Student: What is the target?

Tutor: A recombinase family protein from Peribacillus, possibly just one domain of it.

Student: And the site? I have a 67-residue minibinder to go with it.

Target: MLIGYARVSTTGQDLETQWEILEKEGGEKLFVEKVTRTSTKQRAQLYEAIEFAREGDTLVVTEIDRLARSIMDLNKIVHELAEKGVNERFVREDMKFDGSNEENSLQTLLFNI

Starting binder: SEEEKDRIMARIVARHLVKINRALKRAGKAKRDSVRRFLRSIAKLYKSDEEADEEADELMKIVLAAQ

Predicted complex (target, then binder):
């Protein structure tokens, strides 16, 4: 299943753009995080998307900075997705990572021996 | 600091990206562009847009030199 995650401001214009991209990529279920200046740390919808996802599903995001704010933050998110065998796709970067394949997993890349 | 840890992690990511995207030197322009965009997006997590472009170029040199 292709699961989309979008992170937008309250204005909504950015949402329309991300929604079009994620739907065009085949997003079947969309989770939308609306952030404000006081709620920029909230990730409730991201964790709902991770909890919804099952082994073999793909989390699709338009670009990396819509998913994570730092490499450490990205590492935590990728670790949780890898634990469930969930794949990652970043549309703008045109990058795909297999959640269950050690050689093609973002977790392996970020974990470092 | 958190910024220093992120920079160290970004360089580690760049060194290992070659293993994940196999045969990058034989890849077409589109694949190389994708890798550069990925590296720029990583750098943006701790740098400005201008600095991220410079970092991506530097990291791309490292990726292309490693095989």
């Amino acid at each position: 299943m292709l699961i989309g995650y979008a992170r937008v401001s309250t204005t909504g214009q950015d949402l329309e753009t991300q929604w079009e991209i994620l739907e065009k990529e085949g997003g079947e279920k969309l989770f939308v995080e609306k952030v404000t200046r006081t709620s920029t740390k909230q990730r409730a919808q991201l964790y709902e998307a991770i909890e919804f996802a099952r082994e073999g599903d793909t989390l699709v995001v338009t670009e990396i900075d819509r998913l994570a704010r730092s490499i450490m933050d990205l590492n935590k998110i990728v670790h949780e997705l890898a634990e469930k065998g969930v794949n990652e796709r970043f549309v703008r970067e045109d990058m795909k990572f297999d959640g269950s394949n050690e050689e093609n997993s973002l977790q392996t890349l970020l974990f470092n021996i | 600091s958190e910024e220093e840890k992120d920079r160290i992690m970004a360089r580690i990511v760049a060194r290992h990206l070659v293993k994940i995207n196999r045969a990058l030197k034989r890849a077409g322009k589109a694949k190389r562009d994708s890798v550069r965009r990925f590296l720029r997006s990583i750098a943006k997590l701790y740098k400005s847009d201008e600095e991220a472009d410079e970092e991506a170029d530097e990291l791309m040199k490292i990726v292309l030199a490693a095989q």

Tutor: The binder's first two helices lie against target residues around I64 and I71, a stretch from R92 to F97, and the final segment around L109. Every residue we number above 62 is the target's, and every swap is in the binder. All structures and binding effects here are computed, not measured.

Student: Each mutant is made from the best design so far and compared with it. In helix 1, E2 grazes target M72. What does E2Q do to the bound state?

Tutor: It is predicted to be destabilised, so E2 stays. The mutant has no reliable pose, and such a marginal contact doesn't explain why.

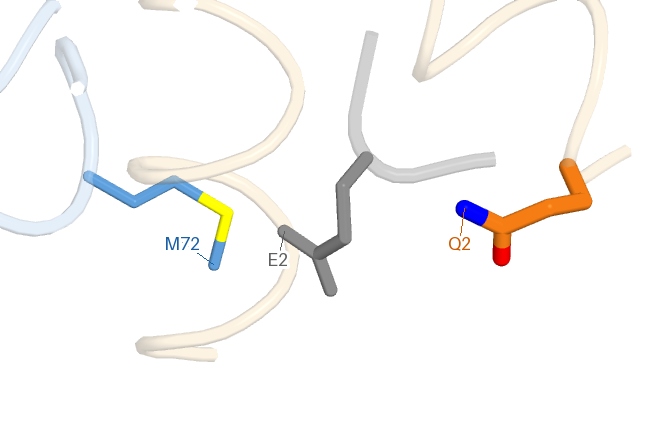
E2Q overlaid on the earlier pose near M72, with the old side chain gray, the new one orange and target residues blue. Throughout, dashed lines are the polar contacts of just the one model drawn; a bond that most other predictions lack is treated as absent in the text.

Student: Along that helix, D6 rests on target I71. Does D6Q improve the fit?

Tutor: Yes, predicted binding improves, and Q6 is kept. It lies against S70 and hydrogen-bonds to the backbone of I71, probably thanks to its extra reach.

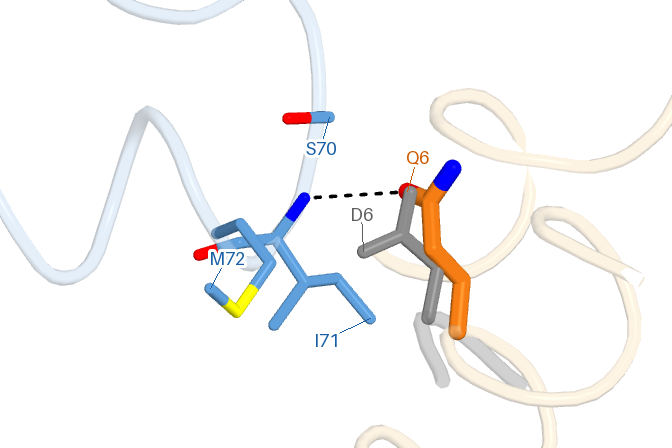
D6Q beside target S70, I71 and M72.

Student: In helix 2, I42 also touches I71. Does I42V push affinity up or down?

Tutor: Down, in the prediction. Valine still meets I71, and binder F38 gains target F90, but with one carbon fewer valine probably fills the space less well.

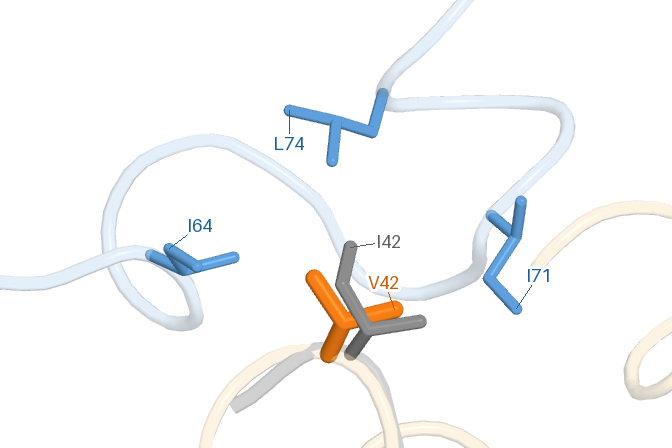
I42V among target I64, I71 and L74.

Student: Will I42Q, at that same contact, let the binder engage more strongly?

Tutor: No, far less strongly by prediction, with no dependable pose. A polar amide likely suits this greasy patch poorly. I42 remains.

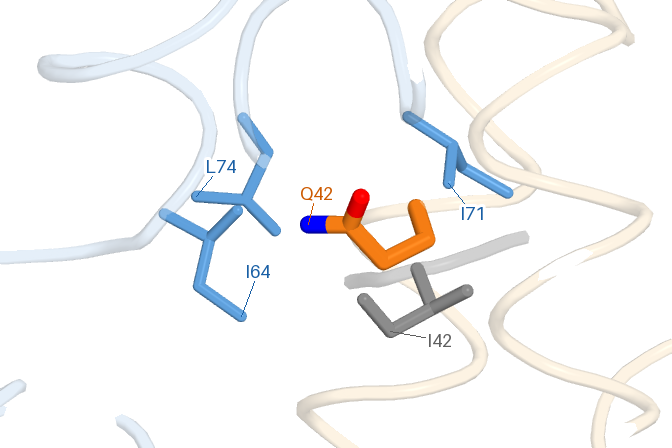
I42Q overlaid on the earlier pose, with target I64, I71 and L74.

Student: K61, in helix 3, has no steady target contact. Would K61A loosen the hold?

Tutor: No, the computed hold tightens, so A61 is carried forward. It makes no steady contact either. Alanine may favor the helix, but the interface offers no explanation.

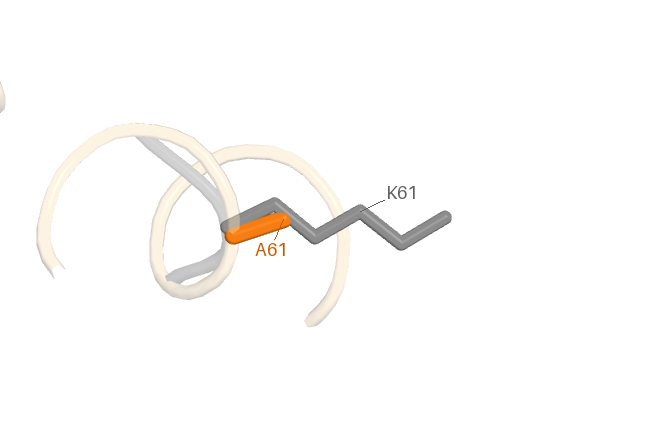
K61A, with no target residue close enough to draw.

Student: In helix 1, M9 touches target I71, M72 and I113, while I20 touches N104 and L109. Does M9F/I20W bind more tightly or more loosely?

Tutor: Far more loosely, as modelled. F9 loses M72. W20 spreads over F97, E103, N104, S105 and L109 and bonds to E103's backbone, but binder H16 loses its backbone bonds to T108 and L109. The rings may crowd the helix out of position, though neither can be blamed alone.

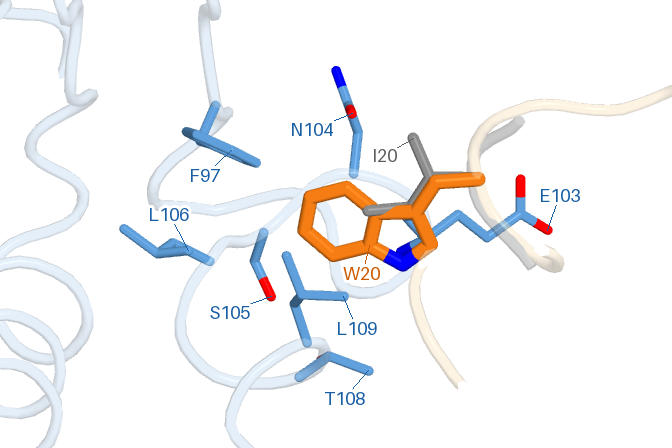
I20W with target F97, E103 to L106, T108 and L109.

Student: F38, in helix 2, sits among target I64, E93, M95, F97, L106 and L109. How does F38M affect the bound state?

Tutor: It is greatly destabilised in the model. Methionine keeps the first four but loses both leucines, and several helix 1 contacts go too. The broad ring probably ties these parts of the target together as a slim chain cannot.

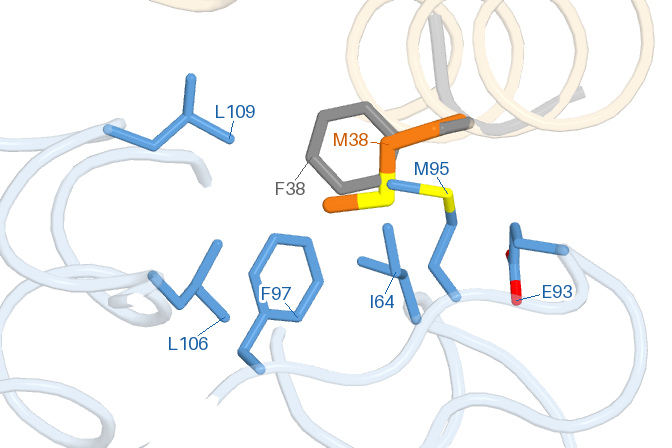
F38M among target I64, E93, M95, F97, L106 and L109.

Student: H16, in helix 1, bonds to the backbone of target T108 and L109 and touches L109 and F111. Does H16R make a better match?

Tutor: Yes, binding is predicted to improve, and R16 is adopted. It still leans on L109 and now bonds to the backbone of L109 and F111. Its long reach and several hydrogen-bond donors probably suit exposed carbonyls there.

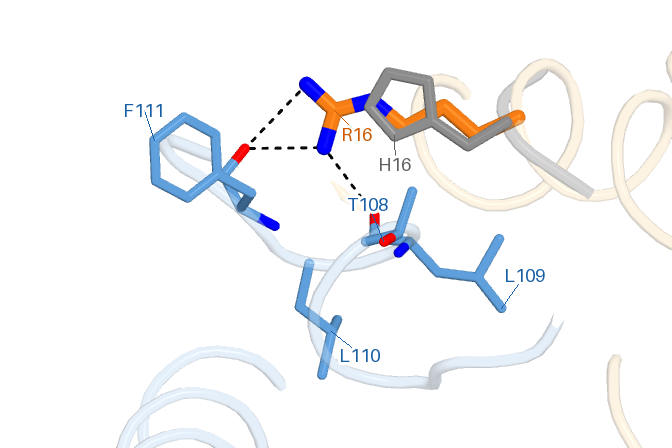
H16R beside target T108, L109, L110 and F111.

Student: A10, in the same helix, only brushes I71. Which way does A10I move affinity?

Tutor: Predicted affinity goes down. Isoleucine still hardly reaches I71, and although some contacts appear elsewhere, binder Q6 loses S70 and its bond to I71. The added bulk may disturb that neighbor.

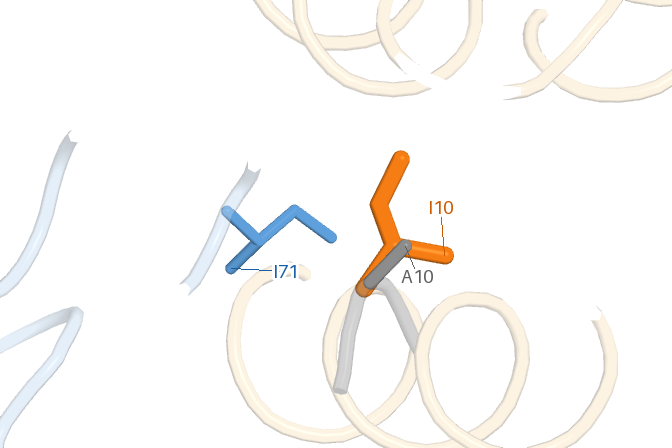
A10I near target I71.

Student: Also in helix 1, K5 has no steady contact and L17 touches target L109. Will K5R/L17M engage more strongly?

Tutor: Yes, more strongly in the prediction, and both are kept. R5 makes no steady contact, M17 stays on L109, and binder K19 now meets T108. The helix may settle better, but the credit can't be divided.

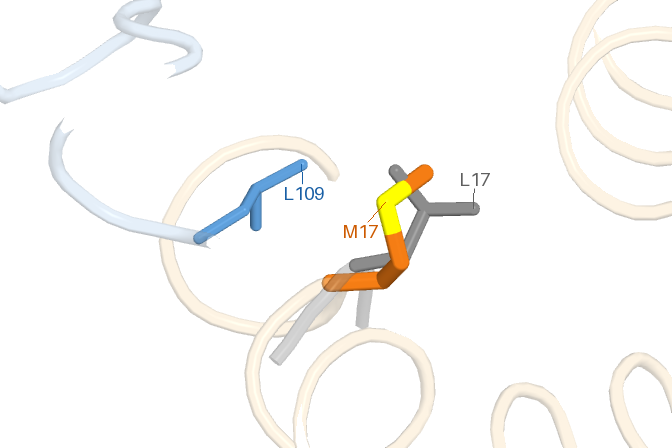
L17M against target L109.

Student: S41, in helix 2, touches target I64 and E93 and hydrogen-bonds to E93. Would S41M weaken the grip?

Tutor: Yes, the modelled grip loosens greatly. Methionine adds F90, M95 and F97, and binder K44 gains salt bridges to E63 and E93. But the serine's bond goes, and binder V13, K19 and I20 each lose a contact. A long side chain here probably props helix 1 away.

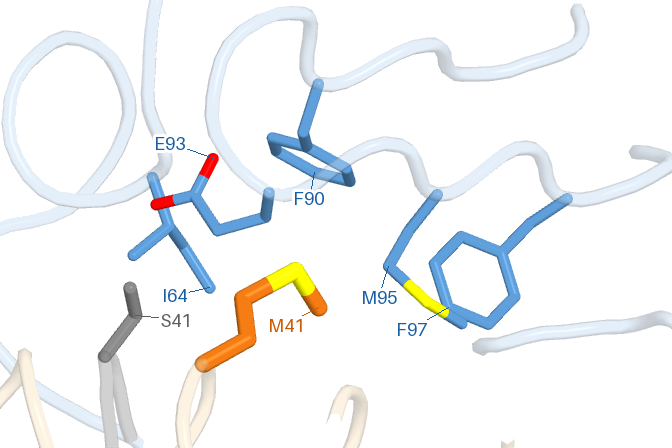
S41M among target I64, F90, E93, M95 and F97.

Student: One turn on, L45 lies against target I64, S70 and I71. Is L45I tighter or looser?

Tutor: Much looser, by prediction. Of those three it keeps only S70. Isoleucine is the same size, but branching next to the backbone probably keeps it from reaching both target isoleucines.

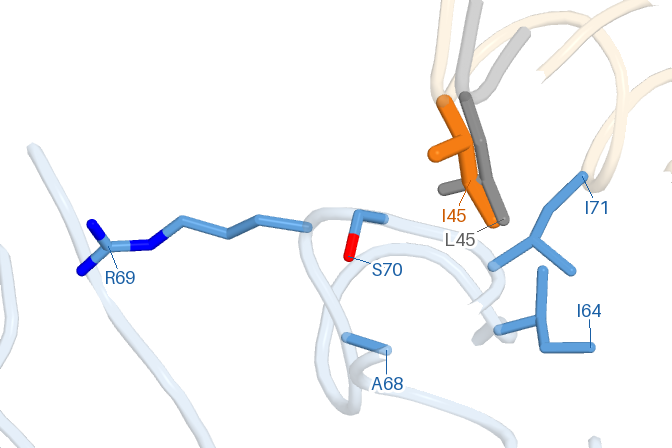
L45I with target I64 and A68 to I71.

Student: R16 bonds to the backbone of L109 and F111, and both it and M17 touch L109. What happens to the bound state with R16L/M17F?

Tutor: It is predicted to be strongly destabilised. Both still touch L109 and F17 adds M95, but leucine's side chain cannot hydrogen-bond. That loss is a likely cause, though F17 may contribute.

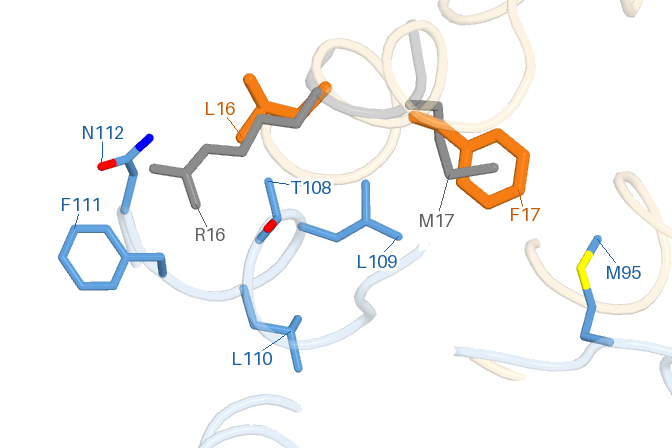
R16L/M17F with target M95 and T108 to N112.

Student: In helix 2, R37 bonds to target R92's backbone and rests on E93. Does R37T improve complementarity?

Tutor: No, computed binding worsens. Threonine keeps E93 but seems too short for the bond. Binder R40 and K44 also end up near R92, where like charges may repel.

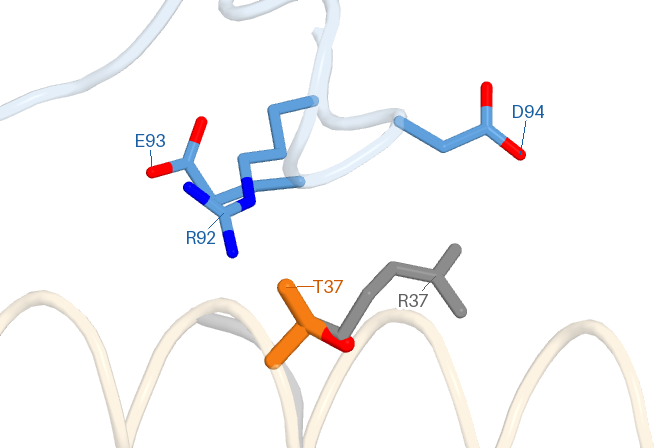
R37T beside target R92, E93 and D94.

Student: Back to L45, on I64, S70 and I71. Does L45N raise or lower affinity?

Tutor: It lowers predicted affinity sharply, and no pose can be trusted. Asparagine branches like leucine but is polar, so the spot probably needs oiliness as well as shape.

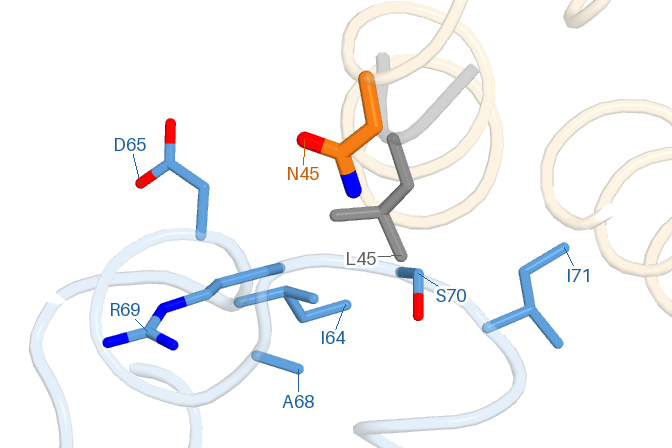
L45N overlaid on the earlier pose, with target I64, D65 and A68 to I71.

Student: Q6 touches S70 and bonds to I71's backbone, while N21, in the loop after helix 1, has no steady contact. Will Q6E/N21Q strengthen engagement?

Tutor: Yes, the model has it engaging more strongly, and both swaps stay. E6 touches S70 and I71 and bonds to the backbone of I71 and M72, while Q21 just skims M95. A carboxylate suits the free NH groups at the start of a target helix, so E6 is the plausible contributor, though it isn't tested alone.

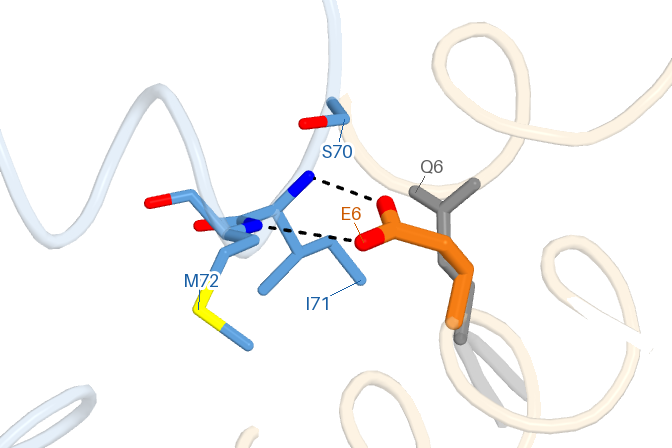
Q6E beside target S70, I71 and M72.

Student: With Q21 skimming M95 and L45 now on I64, D65, S70 and I71, would Q21V/L45T loosen the hold?

Tutor: Yes, the predicted hold is far looser, and the placement is uncertain. Small, polar threonine at 45 would fit the earlier losses there, but V21 could share the blame.

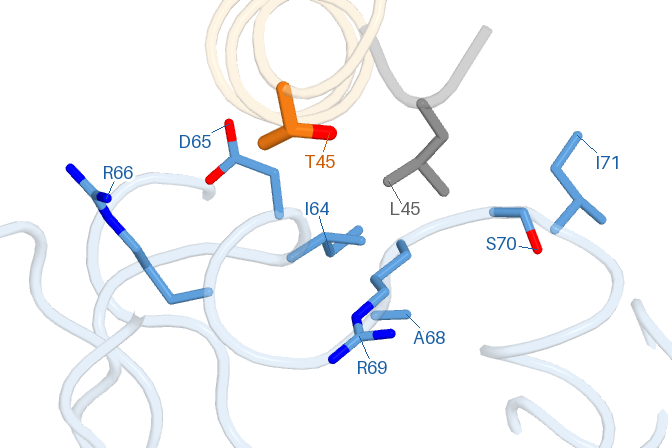
L45T overlaid on the earlier pose, with target I64 to R66 and A68 to I71.

Student: I42 and L45 both touch I71, with L45 also covering I64, D65 and S70. Does I42A/L45A bind more tightly or more loosely?

Tutor: Far more loosely in the prediction, with no convincing pose. Two methyl groups probably leave that hydrophobic patch uncovered, though their separate effects are unknown.

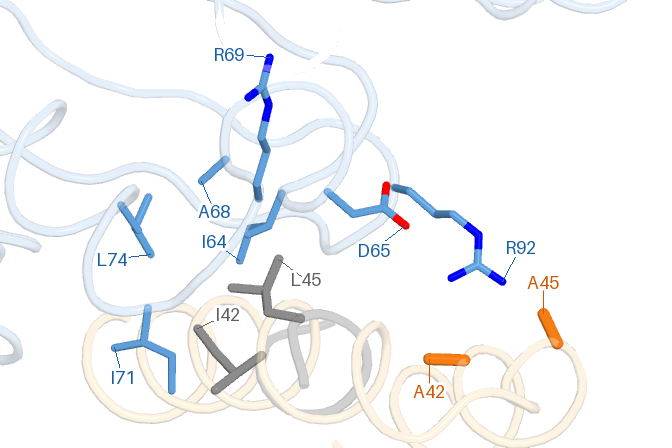
I42A/L45A overlaid on the earlier pose, with target I64, D65, A68, R69, I71, L74 and R92.

Student: R16 still touches L109 and bonds to the L109 and F111 backbone. How does R16F affect the bound state?

Tutor: The modelled complex is greatly destabilised. The binder shifts, putting F16 on I71, L74 and F97, while binder E6 loses its hold on S70 and I71. Arginine's hydrogen bonds probably help fix helix 1 in place.

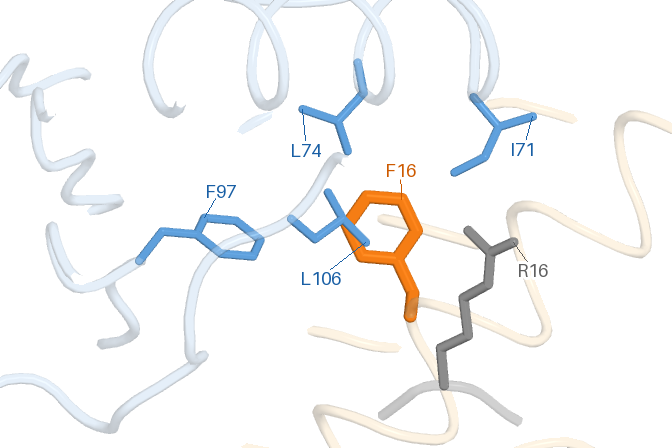
R16F with the two binders superimposed, beside target I71, L74, F97 and L106.

Student: Which design comes out best overall?

Tutor: The one carrying K5R/D6E/H16R/L17M/N21Q/K61A. It is predicted to bind far better than the start, with a confidently modelled interface.

Final binder: SEEERERIMARIVARRMVKIQRALKRAGKAKRDSVRRFLRSIAKLYKSDEEADEEADELMAIVLAAQ

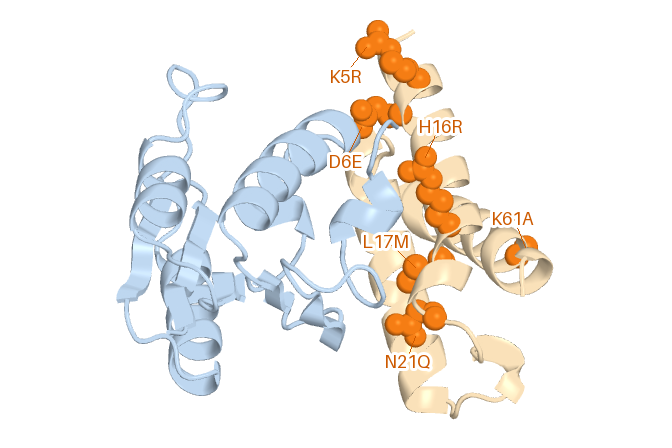
The final complex, target pale blue and binder pale orange, with side chains that differ from the start as orange spheres.

Student: So what does this target want from a binder?

Tutor: The predictions favor a closely fitted hydrophobic core on helix 2: phenylalanine at 38 among target I64, M95, F97, L106 and L109, isoleucine at 42 on I71, and leucine at 45 across I64 and I71. Beside it, they favor a small serine at 41 bonding to E93 and arginine at 37 reaching R92's backbone.

On helix 1, binder M9, I12, V13, M17 and I20 supply nonpolar contacts, while long polar side chains grip target backbone: glutamate or glutamine at 6 near I71, and arginine at 16 by L109 and F111.

They disfavor smaller or polar residues at 42 and 45, isoleucine at 45, losing the ring at 38, hydrophobic residues at 16, and added bulk at 10, at 41, or at 9 and 20 together. Extra contacts at one position often come with losses elsewhere.